The target is a DRBM domain-containing protein from Gloeophyllaceae.

Target sequence: MPVQHPTMHLNNFLQAHGGTQQMEMRQSEEGPNHERKWRVVVFINNIQYGTGLGHDLTAAKKAAAQETLTLISANGNRLLG

Starting antibody Fv, numbered sequentially along each chain: VH: EVQLVESGGGLVQPKGSLKLSCAASGFTFSDYWMNWVRQAPGKGLEWVARIESKSDFYATYYADSVKDRFTISRDDSQSMLYLQMNNLKTEDTAMYYCVRDDYILVGGGRLYYLAYWGQGTLVTVSA VL: DIQMTQSTSSLSASLGDRVTISCRASQDINGNVNWYQQKPDGTVKVLIYYADRLASGVPSRFSGSGSGTDYSLTISNLEQEDIATYFCQQSSFTSSTFGGGTKLEIK

The two are predicted to dock like this:
Amino acid sequence: MPVQHPTMHLNNFLQAHGGTQQMEMRQSEEGPNHERKWRVVVFINNIQYGTGLGHDLTAAKKAAAQETLTLISANGNRLLG
Amino acid sequence: EVQLVESGGGLVQPKGSLKLSCAASGFTFSDYWMNWVRQAPGKGLEWVARIESKSDFYATYYADSVKDRFTISRDDSQSMLYLQMNNLKTEDTAMYYCVRDDYILVGGGRLYYLAYWGQGTLVTVSA
Amino acid sequence: DIQMTQSTSSLSASLGDRVTISCRASQDINGNVNWYQQKPDGTVKVLIYYADRLASGVPSRFSGSGSGTDYSLTISNLEQEDIATYFCQQSSFTSSTFGGGTKLEIK
Repeated sequence: MPVQHPTMHLNNFLQAHGGTQQMEMRQSEEGPNHERKWRVVVFINNIQYGTGLGHDLTAAKKAAAQETLTLISANGNRLLG
Repeated sequence: EVQLVESGGGLVQPKGSLKLSCAASGFTFSDYWMNWVRQAPGKGLEWVARIESKSDFYATYYADSVKDRFTISRDDSQSMLYLQMNNLKTEDTAMYYCVRDDYILVGGGRLYYLAYWGQGTLVTVSA
Repeated sequence: DIQMTQSTSSLSASLGDRVTISCRASQDINGNVNWYQQKPDGTVKVLIYYADRLASGVPSRFSGSGSGTDYSLTISNLEQEDIATYFCQQSSFTSSTFGGGTKLEIK
């Protein structure tokens, strides 16, 4: 289920579950210079979660955060342990 | 039955080029991340490159030692993995393995591991 | 990049022994470590993934443990077929790194 402001919701979830320091967003640019797209991948405790693509970094971060929330929800809203 | 068969190895001079192939069978090739891993004679394992699945947009990654000289690619319609090696150096002498990733779910995320290995193809770079 | 160190390059042990092979990461990897066996003929298979989970078809005398930066592979009741080189490996989004390997010999 998509949420409004998925990056904020993911940060809030992590604050309630040990803090945002558990998360790393790795980002890269893809494509030719005139049509660059951003790819963002969320890691939590070095485990790969959501991936997002976007025409700018903000869009890619939102998409990656949304997929991450979806994966966490499918696991009963729990992280490791 | 997962099978990975490498080919295209041989003797090549420094600054030369060589293209390796890996024929895959027994699984839906487009669903899986694929890798090349190499081992120089008498040395340990060194990961070389990865190309991700169709659903992960075929993203590619390279070890620093081969970046800008090697290109990993795939042809999902033929279930083939490739490694184009340019500007070869004697340090590239190694057995090259085609390797399929699998993953498990850990807390809802994915942890990948190098699950299935081919028998390798030998590349020798010598003057 | 995360560096993986196997400080022991070779070990010698007797049949039936309990052997422990160590691996250290350059930073906390929260259990994201895999172990591989390479037989003398060059064949490679995964033994353990995520620090302590046994791969399908691997004998239960193999086990993994550790946390943070320090990880171990243990072989109980060593058998002749366990002659091999053992590698730890960490994988990340952009790269994968192996330890240098530990060659196990039976005296």

None of these binders has been made or tested, so every structure and binding effect is a computed prediction.

## Mutant 1

Do the heavy-chain replacements G to W at position 107 and R to M at position 110 weaken or strengthen binding?

They greatly weaken predicted binding. In CDR-H3, G107 hydrogen-bonds through its backbone to target Y49, and R110 pairs backbone to backbone with target Q48. The mutant cannot be placed reliably. A bulky W may stop the loop from lying against this target strand.

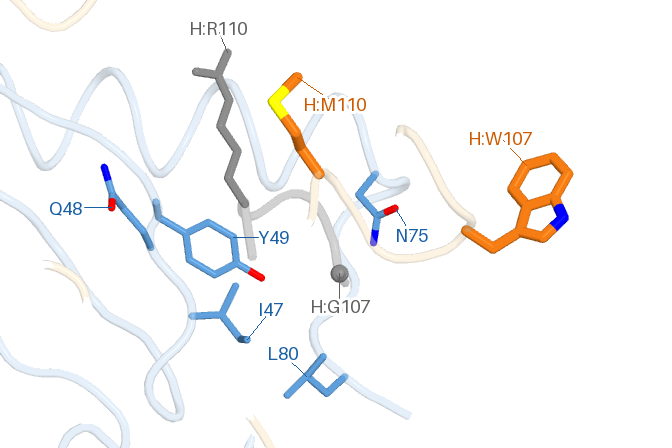
Heavy-chain G107W and R110M laid onto the earlier pose near target Q48 and Y49, with old side chains gray, new ones orange and target residues blue. In every panel, a dashed line is a polar contact in that particular model; the text counts only contacts that most of the models share.

## Mutant 2

Is the mutant with heavy-chain W to Y at position 33, A to E at position 59 and L to I at position 111 affinity-enhancing, affinity-reducing or neutral?

It is predicted to be affinity-reducing. Originally, W33 rests on target Q48, L111 rests on target I47, and A59 grazes target R39. The new pose is uncertain. A smaller ring and a differently branched side chain may fit the strand less snugly.

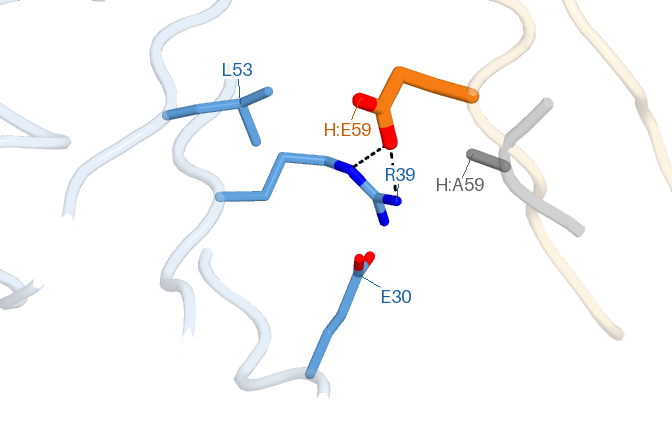
Heavy-chain A59E near target E30, R39 and L53.

## Mutant 3

Is it an upgrade to combine heavy-chain F to Q at position 57 and Y to S at position 112 with light-chain F to Y at position 93?

No, it is a large predicted downgrade. Heavy-chain F57 lies against target L53, heavy-chain Y112 brushes target Q48, and light-chain F93 lies against target R26. With three aromatic positions changed and no dependable pose, the cause is unclear.

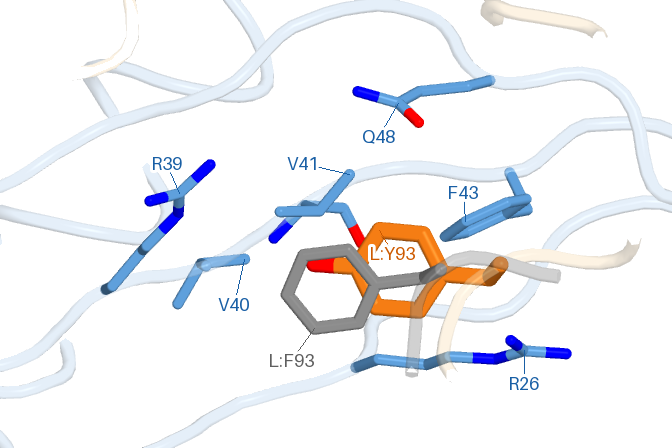
Light-chain F93Y laid onto the earlier pose near target R26 and F43.

## Mutant 4

Does heavy-chain G to A at position 107, with light-chain N to K at position 32 and F to G at position 93, cost any binding?

Yes, much of the predicted binding is lost, and no clear pose emerges. The replacements alter the heavy-chain G107 that bonds to target Y49, remove the light-chain N32 amide that bonds to the backbone of target N46, and strip the light-chain ring from target R26. Even a methyl group might constrain CDR-H3, though its effect is not isolated.

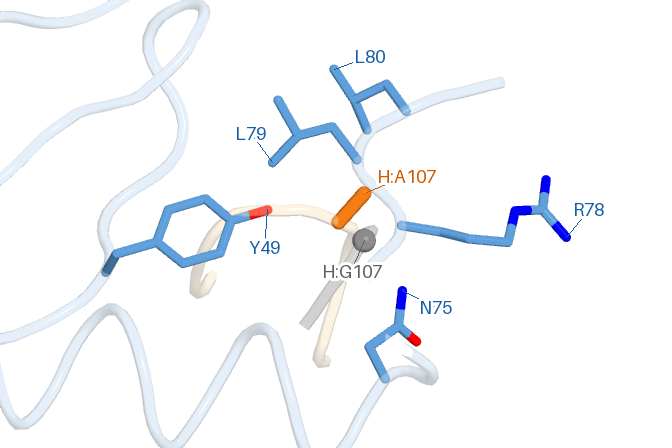
Heavy-chain G107A laid onto the earlier pose near target Y49, N75 and L80.

## Mutant 5

Do heavy-chain E to Y at position 52 and F to A at position 57, with light-chain F to V at position 93, weaken or strengthen binding?

They sharply weaken it in the prediction. Heavy-chain E52 forms a salt bridge with target R39, which an uncharged Y cannot reproduce. The rings on target L53 and R26 also go. The mutant's placement is unresolved, but losing an acid beside a basic patch is a plausible contributor.

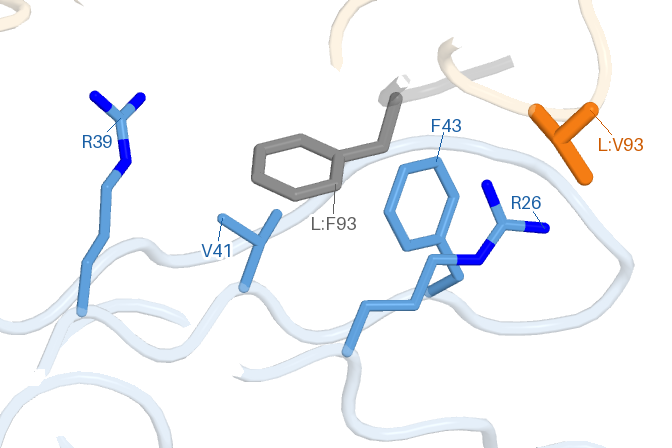
Light-chain F93V laid onto the earlier pose near target R26, V41 and F43.

## Mutant 6

Is the mutant with heavy-chain G to R at position 109 and light-chain F to I at position 93 affinity-enhancing, affinity-reducing or neutral?

It is computed to be strongly affinity-reducing. Heavy-chain G109 skims target I47, Q48 and Y49, where a long R may find no room. Light-chain I93 stays hydrophobic but lacks the flat face that F offers target R26. Without a trustworthy pose, either explanation remains possible.

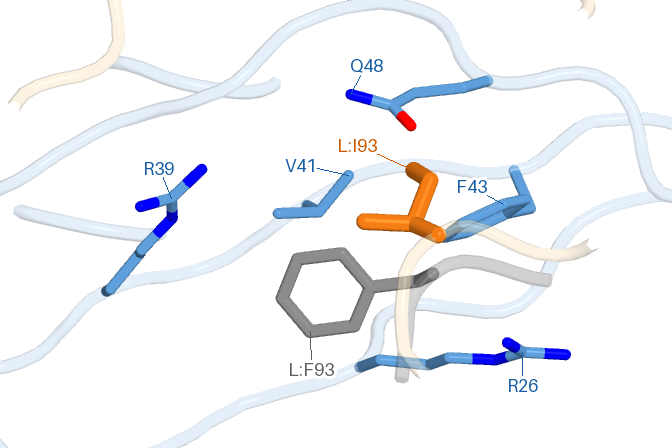
Light-chain F93I laid onto the earlier pose near target R26 and F43.

## Mutant 7

Is heavy-chain F to A at position 57, with light-chain T to G at position 94, an upgrade?

No, it is a predicted downgrade. Heavy-chain position 57 gives up the ring that meets target L53, while light-chain T94 has only a glancing contact with target R26 to lose. The new arrangement is uncertain, and these contacts do not settle which replacement matters.

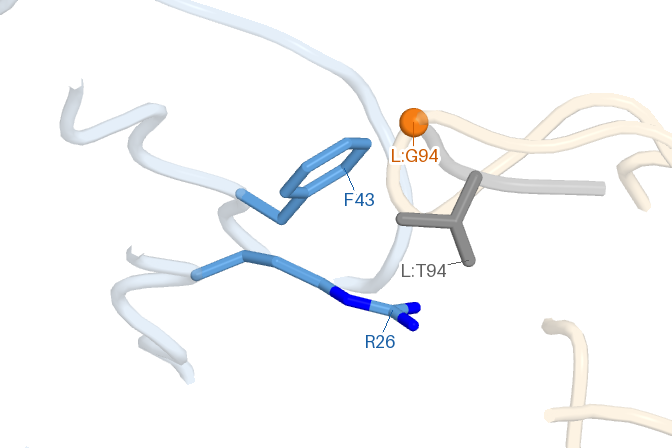
Light-chain T94G near target R26 and F43.

## Mutant 8

Does heavy-chain G to F at position 108, with light-chain F to H at position 93, cost any binding?

Yes, the modelled loss is large, and the mutant finds no convincing pose. Heavy-chain G108 sits lightly against target Y49 and the helix residues L71 and N75, so a ring could crowd that spot. Light-chain H93 also offers target R26 a smaller, more polar surface.

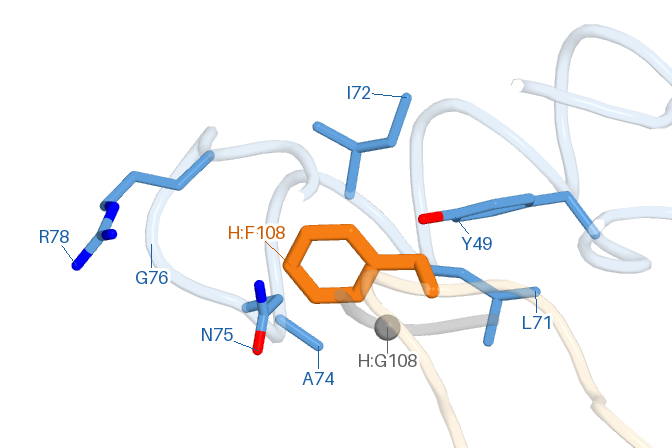
Heavy-chain G108F laid onto the earlier pose near target Y49, L71 and N75.

## Mutant 9

Do the heavy-chain replacements G to D at position 108, G to I at position 109 and Y to W at position 112 weaken or strengthen binding?

They are expected to weaken it greatly. All three original residues touch the target lightly, around the strand from I47 to Y49. The mutant has no reliable placement. Light contact need not mean spare room, and the glycines may permit a turn that other residues resist.

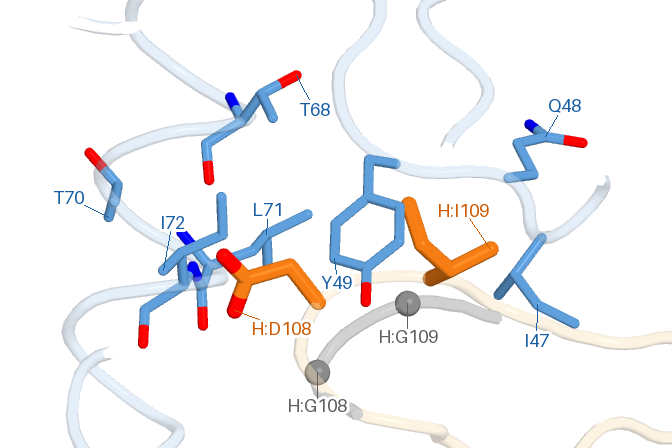
Heavy-chain G108D and G109I laid onto the earlier pose near target I47, Y49 and L71.

## Mutant 10

Is the mutant with heavy-chain F to V at position 57 and Y to H at position 112, plus light-chain Y to F at position 50, affinity-enhancing, affinity-reducing or neutral?

It is predicted to be affinity-enhancing and replaces the starting design as the running best. Heavy-chain V57 sits against target E30 and R39, whereas F57 met target L53. Heavy-chain H112 turns a faint contact with target Q48 into a hydrogen bond. Light-chain F50 settles onto target I47 and L80, which Y only grazed; shedding the hydroxyl plausibly suits these hydrophobic neighbors.

Elsewhere, heavy-chain E52 gains a salt bridge to target R26, and heavy-chain D56 gains one to target R39 along with a hydrogen bond to target Q48. No single replacement can take the credit, and all three carry forward.

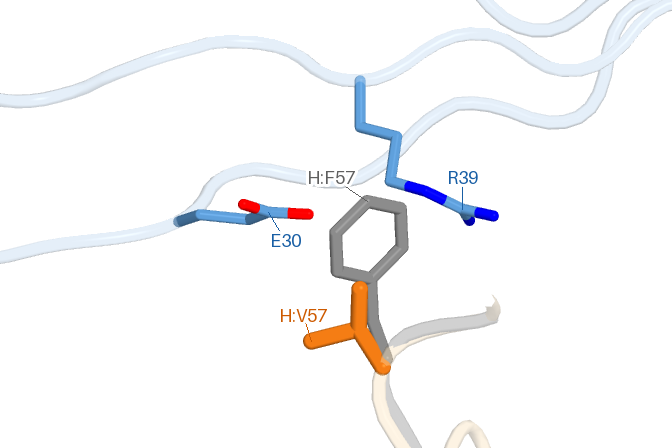
Heavy-chain F57V near target E30 and R39, with the old binder laid onto the new pose.

## Mutant 11

Is heavy-chain V to I at position 106, with light-chain S to K at position 91, an upgrade?

Yes, it is a predicted upgrade, and both replacements join the running best. Like V, heavy-chain I106 nestles against target I47 and L80 and bonds through its backbone to target Y49. Its extra carbon may fill that patch better. Light-chain K91 makes a backbone hydrogen bond with target N46, which S91 scarcely reached.

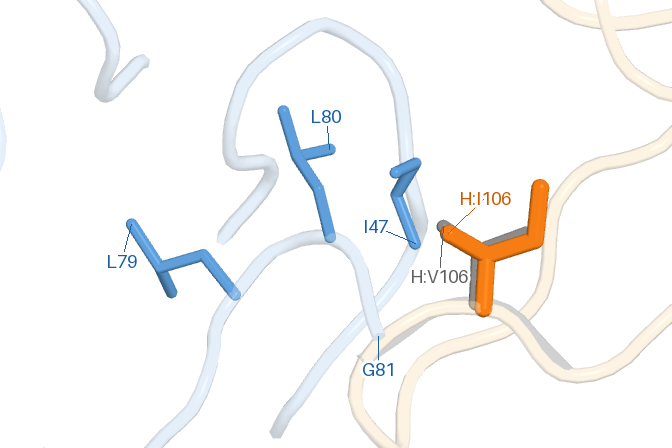
Heavy-chain V106I near target I47 and L80.

## Mutant 12

Do heavy-chain R to T at position 50 and G to R at position 108, with light-chain F to S at position 93, cost any binding?

Yes, predicted binding falls steeply and the pose becomes uncertain. Removing heavy-chain R50 should ease repulsion from target R26. However, light-chain F93 now covers target E24, R26 and F43, which a small S is unlikely to match, and heavy-chain R108 adds bulk beside the target helix. Any relief is apparently outweighed.

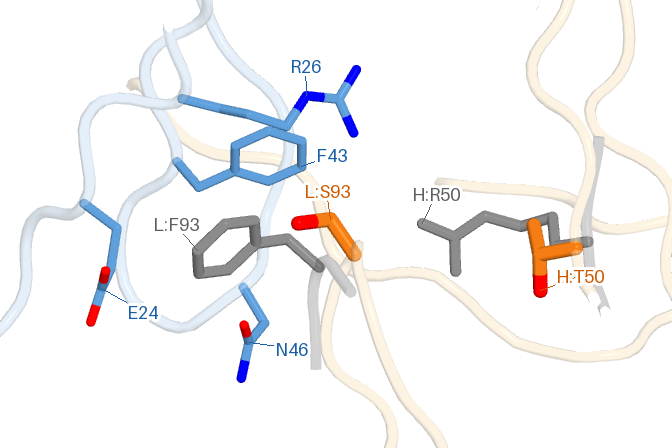
Light-chain F93S and heavy-chain R50T laid onto the earlier pose near target E24, R26 and F43.

## Mutant 13

Do the heavy-chain replacements E to L at position 52, A to L at position 59 and R to Q at position 110 weaken or strengthen binding?

They weaken modelled binding severely, leaving no credible pose. L52 cannot keep the salt bridge to target R26, and L59 adds bulk where A just reaches that same residue. Q110 could in principle keep the backbone pairing with target Q48, so its role is unexplained.

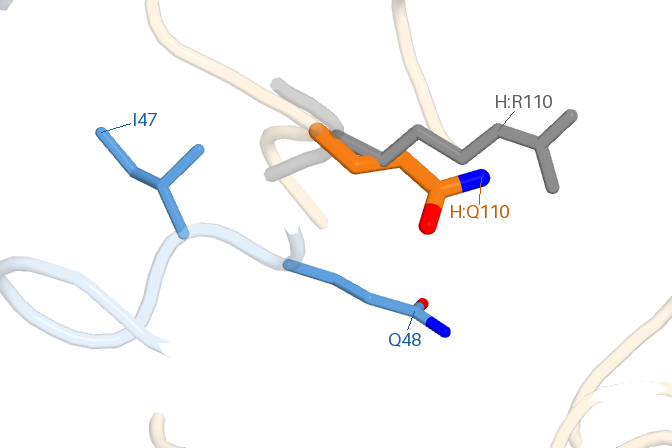
Heavy-chain R110Q laid onto the earlier pose near target I47 and Q48.

## Mutant 14

Is the mutant with heavy-chain S to Q at position 55 and D to Q at position 56 affinity-enhancing, affinity-reducing or neutral?

It is predicted to be strongly affinity-reducing. In CDR-H2, S55 makes a backbone hydrogen bond with target R39, and D56 hydrogen-bonds to target Q48. The mutant's position is unresolved. Longer side chains may upset this fit, and the loop loses a negative charge near the target's arginines.

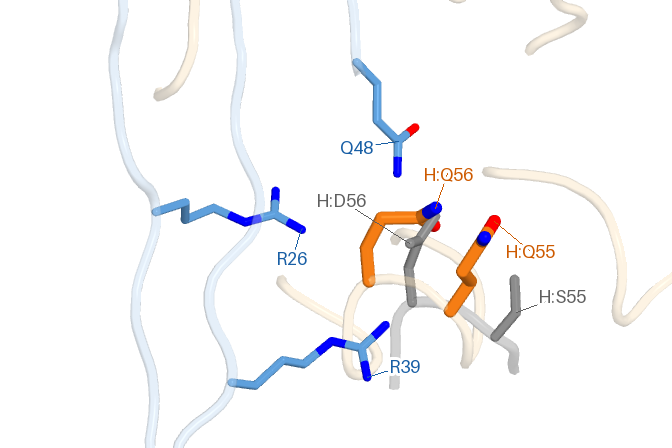
Heavy-chain S55Q and D56Q laid onto the earlier pose near target R26, R39 and Q48.

## Mutant 15

Is heavy-chain V to A at position 57, together with heavy-chain D to S at position 101, an upgrade?

Yes, the prediction makes it an upgrade, and both enter the running best. A57 touches target R39 just as V did, and neither D101 nor S101 contacts the target consistently, so the contacts do not explain the gain. A57 also appears in mutants 5 and 7, which suggests that their losses depend on the accompanying replacements or the earlier background.

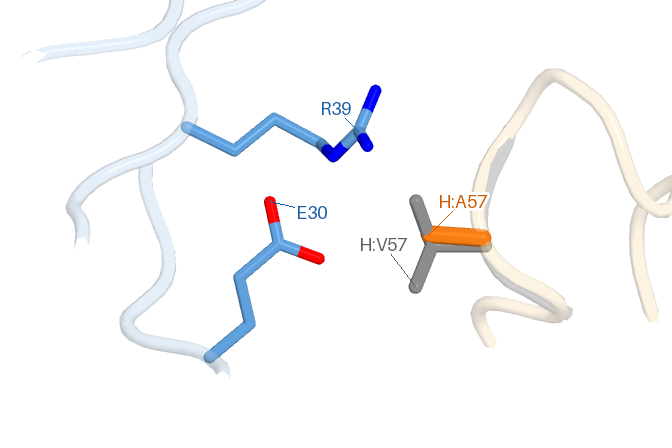
Heavy-chain V57A near target E30 and R39.

## Mutant 16

Does heavy-chain D to N at position 56, with light-chain N to Q at position 32, cost any binding?

Yes, predicted binding is lost. Heavy-chain N56 keeps the hydrogen bond to target Q48 but drops the charge, while the longer light-chain Q32 meets target N45 instead of N46. Heavy-chain W33 gains contact with target F43. However, heavy-chain A57 leaves target R39, heavy-chain I106 loses its backbone bond to target Y49, and light-chain F50 leaves target I47. These conservative replacements seem to shift the whole interface.

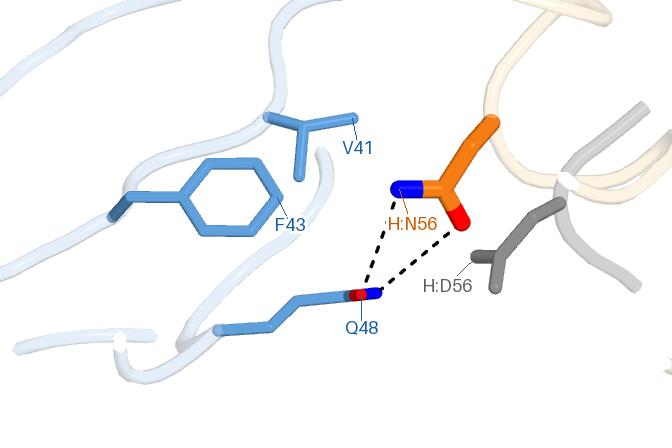
Heavy-chain D56N near target V41, F43 and Q48.

## What the target wants

The best design overall is mutant 15, predicted to bind far better than the start and with a confidently modelled interface. It carries heavy-chain A57, S101, I106 and H112, and light-chain F50 and K91.

Final sequence: VH: EVQLVESGGGLVQPKGSLKLSCAASGFTFSDYWMNWVRQAPGKGLEWVARIESKSDAYATYYADSVKDRFTISRDDSQSMLYLQMNNLKTEDTAMYYCVRSDYILIGGGRLHYLAYWGQGTLVTVSA VL: DIQMTQSTSSLSASLGDRVTISCRASQDINGNVNWYQQKPDGTVKVLIYFADRLASGVPSRFSGSGSGTDYSLTISNLEQEDIATYFCQQKSFTSSTFGGGTKLEIK

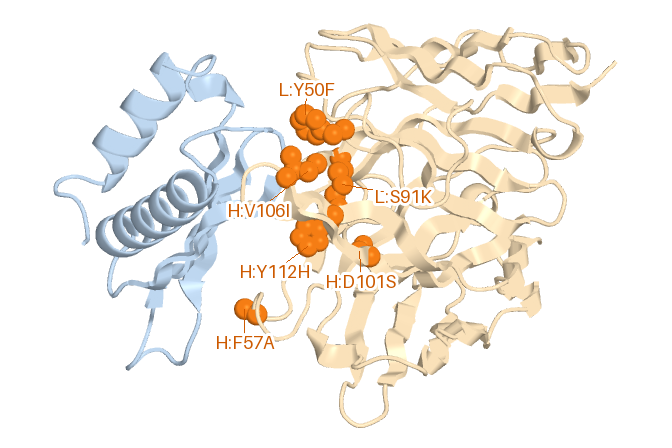
The final complex, with the target pale blue, the binder pale orange and side chains that differ from the start as orange spheres.

The predictions favor a CDR-H3 that lies along the target strand from I47 to Y49, held by backbone bonds from heavy-chain I106, G107 and R110. Target I47 and L80 suit hydrophobic partners, here heavy-chain I106 and light-chain F50. Target Q48 suits hydrogen-bonding side chains such as heavy-chain D56 and H112.

Target R26 pairs with an acid at heavy-chain position 52 and with rings at heavy-chain Y61 and light-chain F93, though heavy-chain R50 leaves a like charge nearby. A small residue at heavy-chain position 57 suffices against target R39. Light-chain N30 and N32 supply short amides for target N45 and N46, and light-chain R53 bonds to the backbone of target L80.

The predictions argue against adding side chains at heavy-chain glycines 107 to 109, neutralizing heavy-chain E52 or D56, lengthening light-chain N32, or replacing light-chain F93. Every mutant that does so fares worse, although each carries several replacements, so these cautions remain inferences.